# Fitting an antibody to an acyl carrier protein

How do you grip a surface that is both greasy and acidic? This site on an acyl carrier protein from Nocardiaceae mixes helical isoleucines and leucines with serines, aspartates and glutamate. A binder has to cover the hydrocarbon while leaving the polar groups access to water or other partners.

No binder here was made or tested; all structures and binding effects are predictions.

Target: MSETLAGVADIATAFGSATGISRDLRPDDSLTKDLGIDSIASIEMMGLLESRFGVNLIDNPRIVGTETVLQLVDLINDLQTGRVA

Starting antibody Fv: VH: QVQLVQSGAEVKKPGSSVKVSCKASGGTSRGVLISWVRQAPGQGLEWMGGILLLFRTTNYAQKFQGRVTITADESTSTAYMELSSLRSEDTAVYYCARLSISLSPEDSSRPDIKEIWGQGTTVTVSS VL: QSALTQPASVSASPGQSITISCTGTSSDVGGQNYVSWYQQHPGKAPKLLIFDVSKRPSGVSHRFSGSKSGNTASLTISGLQAEDEADYYCASKISGDDWVFGTGTKVTVL

Predicted complex (target, then binder):
Amino acid sequence: MSETLAGVADIATAFGSATGISRDLRPDDSLTKDLGIDSIASIEMMGLLESRFGVNLIDNPRIVGTETVLQLVDLINDLQTGRVA
Amino acid sequence: QVQLVQSGAEVKKPGSSVKVSCKASGGTSRGVLISWVRQAPGQGLEWMGGILLLFRTTNYAQKFQGRVTITADESTSTAYMELSSLRSEDTAVYYCARLSISLSPEDSSRPDIKEIWGQGTTVTVSS
Amino acid sequence: QSALTQPASVSASPGQSITISCTGTSSDVGGQNYVSWYQQHPGKAPKLLIFDVSKRPSGVSHRFSGSKSGNTASLTISGLQAEDEADYYCASKISGDDWVFGTGTKVTVL
């Protein structure tokens, strides 16, 4: 199983799929304040990212502290590199 | 197979508060939205607010802002709605509803939505 | 935010089709693709019939269909049956996580 690290583009793809909105994302964009994701879109985004990267986001309490696009990228990559393979 | 069981009926005096519970039987997940909806006798449905467990964020209808508090205790799989400064017009059946989403990897435009409702809690506000 | 406007009642005979309108604004029905429809029998909790304007959850009869045009969403019930006699509510997202219900429509099967 190859490990695939997340980037801002992967977040943008999940955002577009969940919201139907295509826009450029910046690492410091806030998920709620700048991107304005709602509850349903949040669940969809996290589920898509879980599937894409093979990590647990939705039921992981560390997700509560995630505010920006970059923080989400870092959480995903931390979970991938911290996995027991 | 998840079921929502709400607390029992309550009779309250004007000016008091009521706290209604909504317990999910079955597994717990943070990927759910819990909504609260009320219905006064002979009237329509009225959305009050909700809590997204994923980020523990709450959202309240403007009409209830300042009087409603929605919380969740994940250790007991129970959500709560507290309505303060009760008036006679707050007499209603109060429902909780739980929305969960399953995604299809092949068609993200077609989520598999499951929404279940509790049985309702009658709150009567009378002097 | 005002409730979405629905007709107070609609009636038809078994086997006929009816359509229930739900009119809002460009801020809700017109501008959002998050419109739901609910059925409620007396003394029971509501049941979701349609989400995302036109999609049916698993287990909901294909006799129920949804659509929208402009600021008006529609629920169509084809092949009307006695058990369809109930109250029907639309709901639309308005912004962020805020939702609003319609005024409700009583369907009577003659």

Numbering is sequential along each chain. Antibody residues are labelled heavy or light, and all others belong to the target. Each variant is built on the baseline, the best design so far.

## 1. Heavy F55V + L103R + P111L

Could you tell me whether these mutations improve affinity? Heavy Phe55 packs against Ser42 and Ile63, heavy Leu103 against Gly47 and Leu48, and heavy Pro111 grazes Glu44.

Prediction: No, affinity drops sharply. No reliable pose emerges. Shrinking one hydrophobic contact and putting charge into another could both hurt, but their effects cannot be separated.

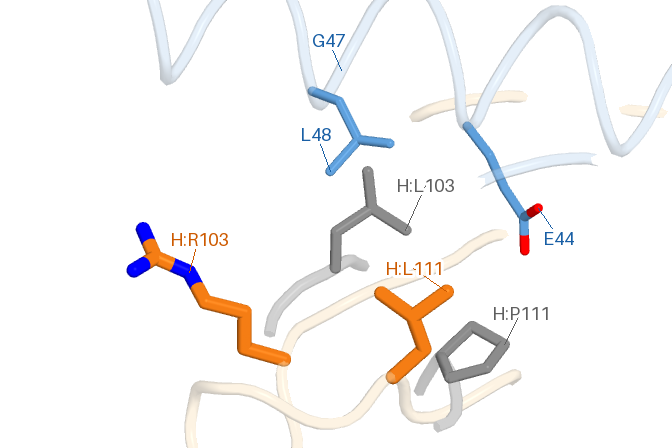
Heavy L103R + P111L overlaid on the earlier pose near Glu44, Gly47 and Leu48, with old side chains gray, new ones orange and target residues blue. Only one of the repeated predictions is pictured each time, with dashes for its possible hydrogen bonds; the text counts only contacts that most of the models share.

## 2. Heavy G31A

How would binding shift with this added methyl group? Heavy Gly31 only brushes Ile43, Ile58 and Asp59.

Prediction: It would probably not shift. Heavy Ala31 packs against Ile43 and heavy Phe55 reaches Leu31, but other contacts with Ile43, Glu44 and Leu48 disappear. Gains and losses may cancel, and the baseline stays.

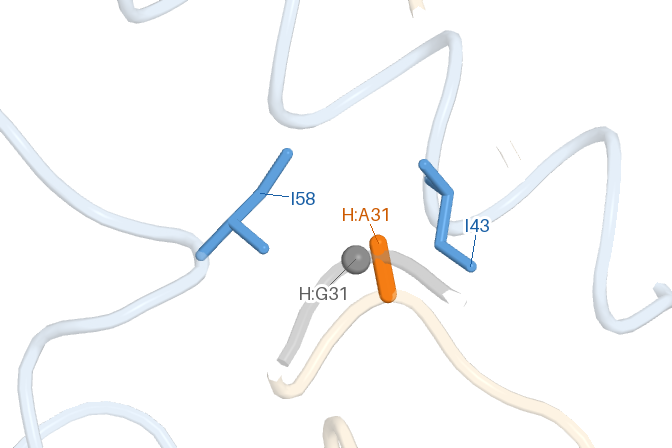
Heavy G31A beside Ile43 and Ile58.

## 3. Heavy S29R + I101L + L103F

True or false: this combination impairs recognition. Heavy Ser29 hydrogen-bonds to Asp59, heavy Ile101 rests on Ile40, Ile43 and Glu44, and heavy Leu103 covers Gly47 and Leu48.

Prediction: False; recognition holds steady. Heavy Arg29 forms salt bridges with Glu50 and Asp59, while heavy Leu101 loses Ile40 and heavy Phe103 trades Leu48 for Glu44. Exposed salt bridges often add little, which may explain the tie. The baseline stays.

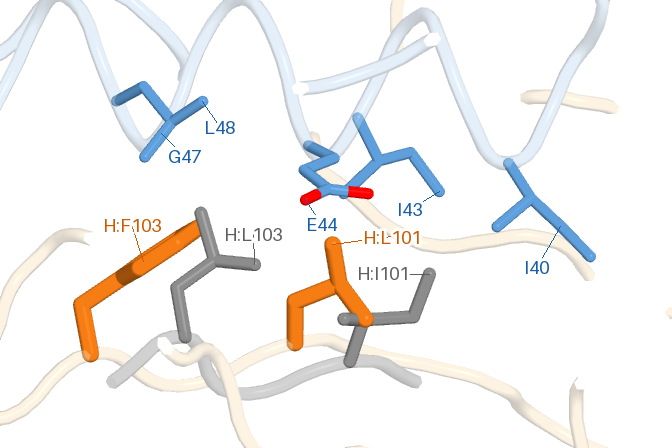
Heavy I101L + L103F among Ile40, Ile43, Glu44, Gly47 and Leu48.

## 4. Heavy S29F + L33Q

Does this pair improve affinity? Heavy Ser29 hydrogen-bonds to Asp59, and heavy Leu33 packs against Ser39.

Prediction: No, affinity falls steeply. Heavy Gln33 adds a hydrogen bond to Ser39, but heavy Phe29 finds no lasting partner, and the backbone of heavy Arg30 also releases Asp59. Losing this polar anchor is a plausible cause.

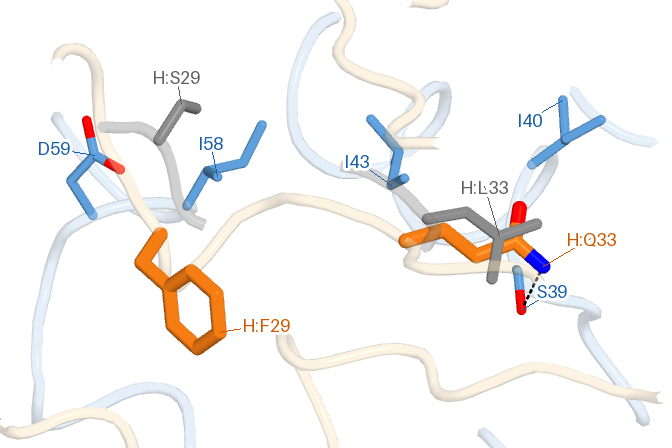
Heavy S29F + L33Q with Ser39, Ile43 and Asp59.

## 5. Heavy L54A + light D97R + light W99L

What happens to binding with these substitutions? Heavy Leu54 nestles among Ser42, Met46, Ile58 and Ile63. Light Asp97 lies against Asp38 and hydrogen-bonds to Ser39, while light Trp99 skims Ile40.

Prediction: It would likely weaken greatly. The complex has no dependable pose. Arginine might complement Asp38, but it cannot accept aspartate's hydrogen bonds, and alanine probably leaves the hydrophobic patch underfilled.

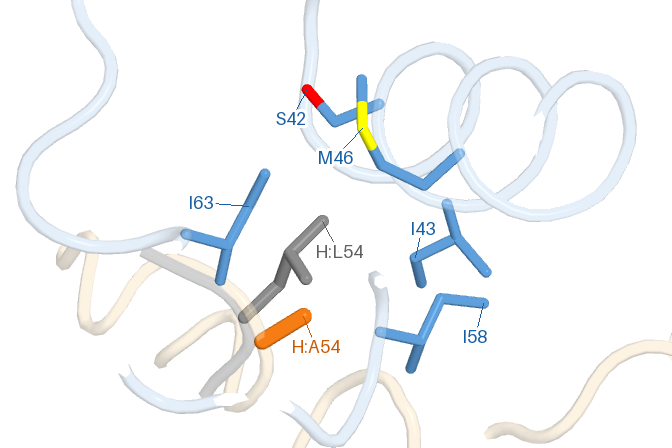
Heavy L54A overlaid on the earlier pose near Ser42, Met46, Ile58 and Ile63.

## 6. Heavy L52I + P111L

True or false: these swaps impair recognition. Heavy Leu52 sits on Ser39 and Ile43, and heavy Pro111 lightly touches Glu44.

Prediction: True, and severely. No convincing pose is found. Isoleucine branches closer to the backbone and may fit poorly, though heavy P111L, shared with variant 1, is also a suspect.

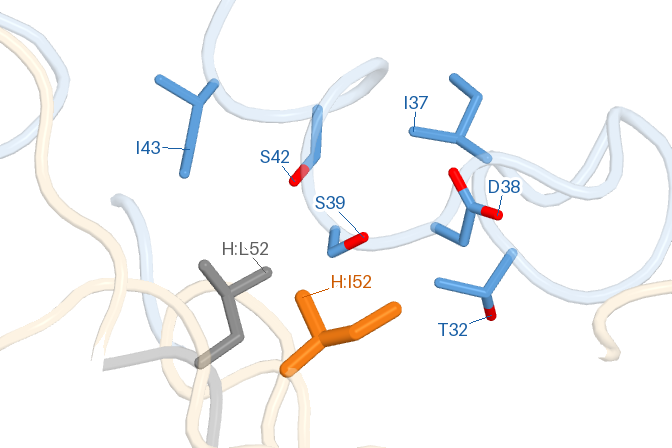
Heavy L52I near Ser39, Ser42 and Ile43.

## 7. Heavy G31S + L103T + S108Y

Can these hydroxyl-bearing replacements raise affinity? Heavy Gly31 brushes Ile43, Ile58 and Asp59, heavy Leu103 packs against Gly47 and Leu48, and heavy Ser108 grazes Leu48.

Prediction: No, affinity drops substantially. Heavy Ser31 makes no stable contact, heavy Thr103 merely skims Gly47 and Ser51, and heavy Tyr108 skims Ser51 and Arg52. Heavy Phe55 gains neighbors, but heavy Leu54 loses Ile58. Thinner hydrophobic coverage may be responsible.

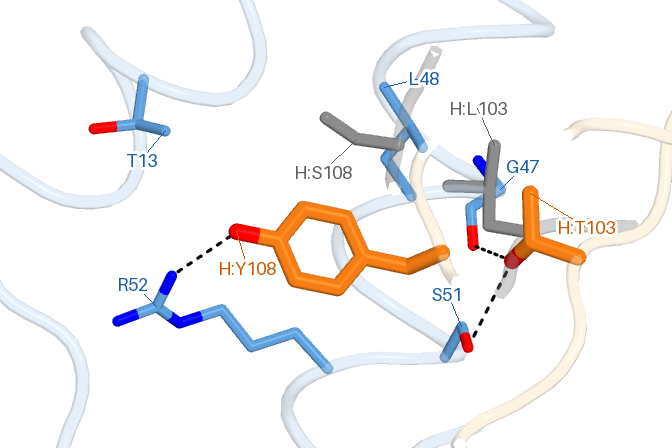
Heavy L103T + S108Y near Gly47, Leu48, Ser51 and Arg52, with the old binder overlaid on the new pose.

## 8. Light D97S

How would binding respond to removing this charge? Light Asp97 sits close to the like-charged Asp38 while hydrogen-bonding to the backbone and side chain of Ser39.

Prediction: It would likely weaken a great deal. Light Ser97 barely reaches Asp38, and the Ser39 bonds vanish. This single mutation suggests that those bonds outweigh any repulsion between the acids.

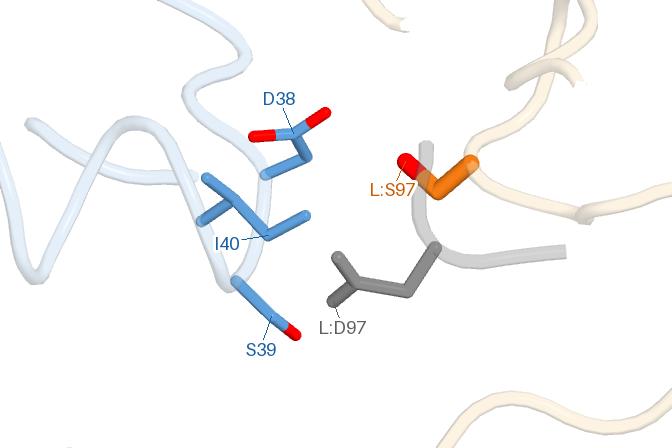
Light D97S beside Asp38, Ser39 and Ile40.

## 9. Heavy L103A + heavy S108F + light D97G

True or false: this set impairs recognition. Heavy Leu103 covers Gly47 and Leu48, heavy Ser108 just reaches Leu48, and light Asp97 holds Ser39.

Prediction: True, by a wide margin. No trustworthy pose results. Glycine removes the carboxylate that variant 8 suggests is important, and trimming heavy Leu103 may compound the loss.

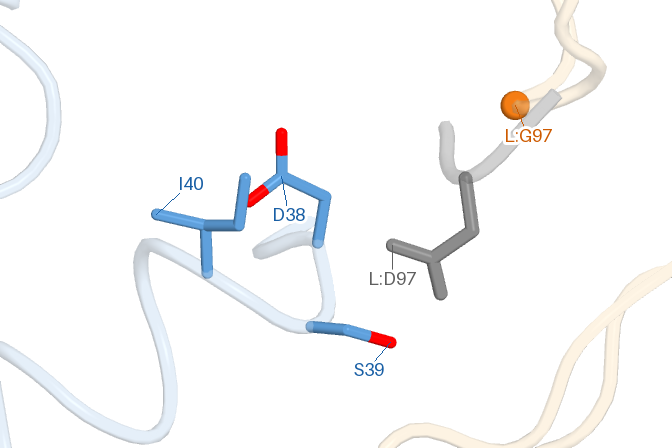
Light D97G overlaid on the earlier pose near Asp38, Ser39 and Ile40.

## 10. Heavy P111Y

Does an aromatic ring here improve affinity? Heavy Pro111, in CDR-H3, makes only glancing contact with Glu44.

Prediction: Yes, affinity improves. Heavy Tyr111 packs against Glu44, and light Tyr34 gains contact with Ile40. The broad ring probably covers surface that proline could not reach. This becomes the baseline.

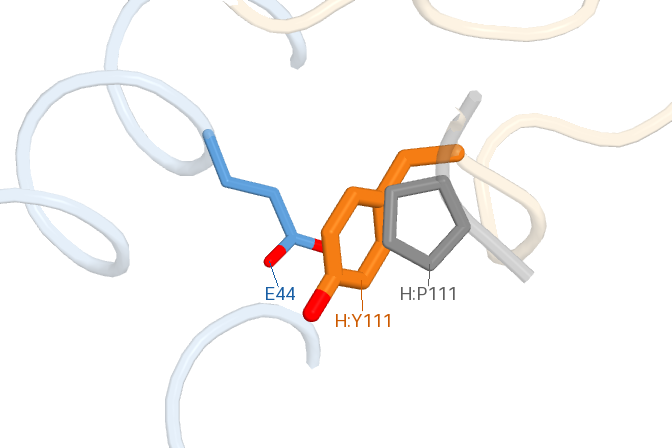
Heavy P111Y beside Glu44.

## 11. Heavy S109A

How would binding shift without this hydroxyl? Heavy Ser109 has no consistent contact with the target.

Prediction: It would probably stay level. Heavy Ala109 makes none either, so there seems little to gain or lose in this pose. The baseline is unchanged.

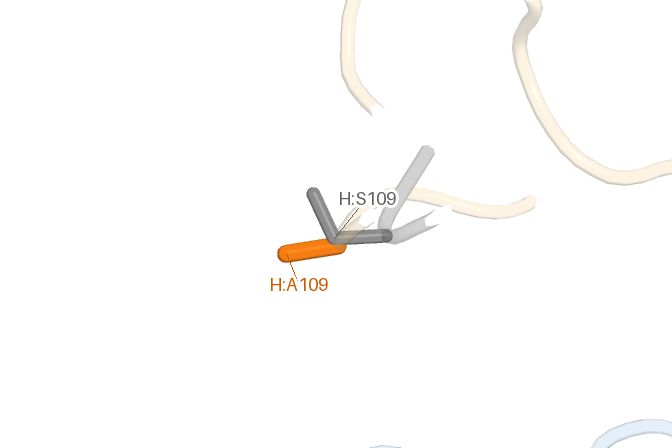
Heavy S109A, with no target residue close enough to draw.

## 12. Heavy G31E + heavy L103I + light D97E

True or false: these changes impair recognition. Heavy Gly31 lies near Ile43, Ile58 and Asp59, heavy Leu103 meets Gly47 and Leu48, and light Asp97 bonds to Ser39.

Prediction: True; recognition suffers badly. The pose becomes unreliable. Heavy Glu31 could repel Asp59, and light Glu97 may be too long for the Ser39 bonds, but no mutation is isolated here.

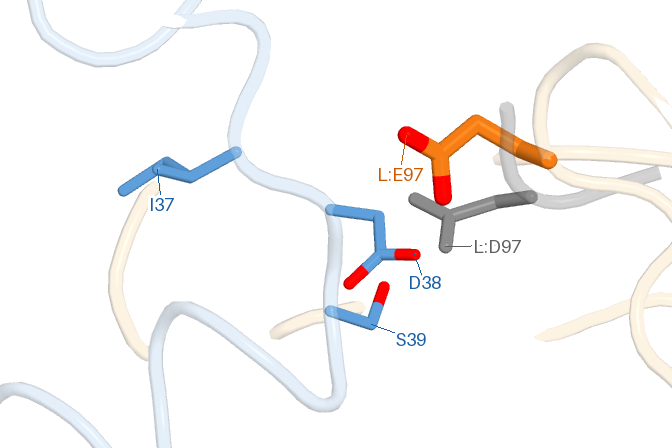
Light D97E near Ile37, Asp38 and Ser39.

## 13. Heavy L52F + R56L + I113G

Would you expect higher affinity from this trio? Heavy Leu52 contacts Ser39 and Ile43, heavy Arg56 leans on Val64, and heavy Ile113 has no steady target partner.

Prediction: Yes, affinity rises. Heavy Phe52 adds Ser42, heavy Leu56 keeps Val64, and heavy Gly113 stays out of contact. Heavy Tyr111 reaches Ile40, while heavy Leu54 gives up Ser42 and Met46. Fuller packing at heavy 52, a nonpolar partner for Val64 and a more flexible CDR-H3 could each contribute. All three enter the baseline.

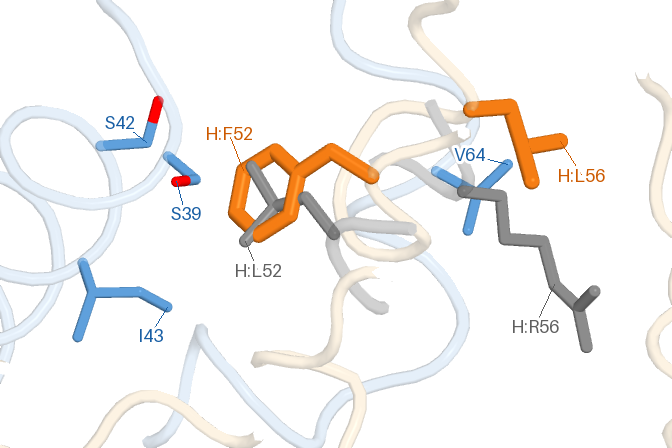
Heavy L52F + R56L with Ser39, Ser42, Ile43 and Val64.

## 14. Heavy G31A + S109A

How would binding shift with both alanines together? Heavy Gly31 brushes Ile43 and Ile58. In the current baseline, heavy Ser109 packs against Ile40, Ile43 and Glu44 and hydrogen-bonds to the Glu44 backbone.

Prediction: It would probably strengthen. Heavy Ala31 packs against Ile43, while heavy Ala109 keeps serine's neighbors and bonds to Glu44 through its own backbone. Heavy Asp107 gains Gly47 and Leu48.

Each mutation was neutral earlier, but heavy 109 now lies in the interface, where a methyl may suit the isoleucines better than a hydroxyl. Both are carried forward, though credit cannot be divided.

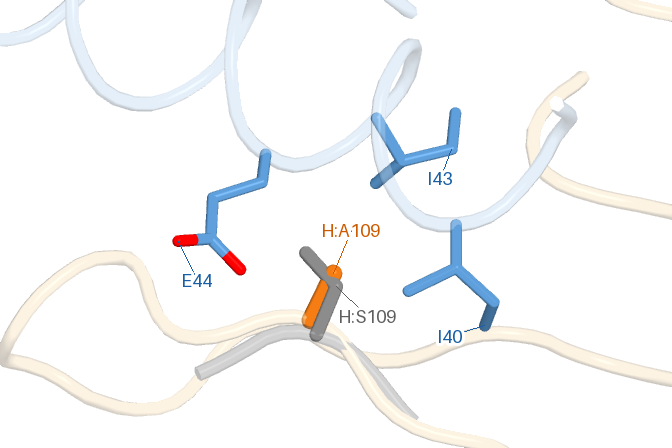
Heavy S109A among Ile40, Ile43 and Glu44.

## 15. Heavy D107P

True or false: proline here impairs recognition. Heavy Asp107 rests on Gly47 and Leu48 and hydrogen-bonds to Ser51.

Prediction: False; recognition is about the same. Heavy Pro107 loses those contacts and only grazes Glu44. The contacts do not explain why this costs so little. The baseline stays.

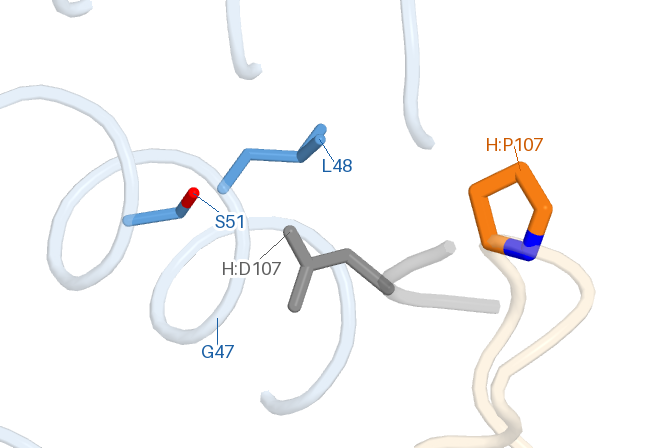
Heavy D107P near Gly47, Leu48 and Ser51.

## What this target wants

The best design is variant 14, carrying heavy G31A + L52F + R56L + S109A + P111Y + I113G. It has a confidently modelled interface and is predicted to bind far better than the start.

Final sequence: VH: QVQLVQSGAEVKKPGSSVKVSCKASGGTSRAVLISWVRQAPGQGLEWMGGIFLLFLTTNYAQKFQGRVTITADESTSTAYMELSSLRSEDTAVYYCARLSISLSPEDSARYDGKEIWGQGTTVTVSS VL: QSALTQPASVSASPGQSITISCTGTSSDVGGQNYVSWYQQHPGKAPKLLIFDVSKRPSGVSHRFSGSKSGNTASLTISGLQAEDEADYYCASKISGDDWVFGTGTKVTVL

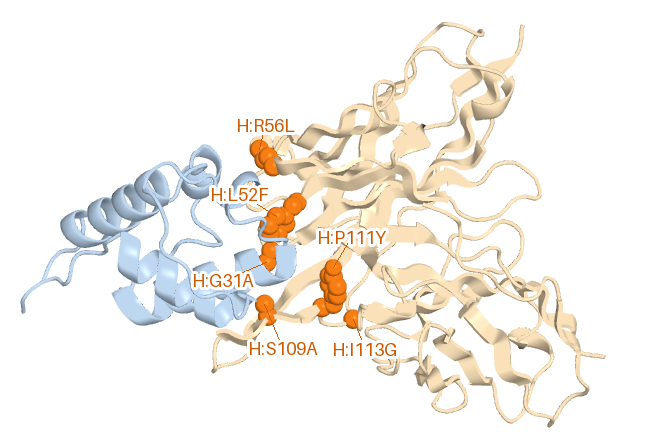
The final complex, with the target pale blue, the binder pale orange and mutated side chains as orange spheres.

The predictions favor hydrophobic coverage centered on Ile40 and Ile43: small alanines at heavy 31 and 109, aromatic rings at heavy 52 and 111, and substantial nonpolar side chains at heavy 101 and 103. Heavy Leu54, Phe55 and Leu56 extend that coverage across Ile58, Ile63 and Val64.

At the polar edge, they favor keeping light Asp97 bonded to Ser39, with light Lys93 pairing with Asp38. Every variant replacing light Asp97 is predicted to bind much worse, despite the like charge beside it.

The predictions also caution against shrinking heavy 54, 55 or 103, putting polar side chains at heavy 31, and using leucine at heavy 111, although this evidence comes only from combined mutations. A neutral substitution can deserve another look once its surroundings change.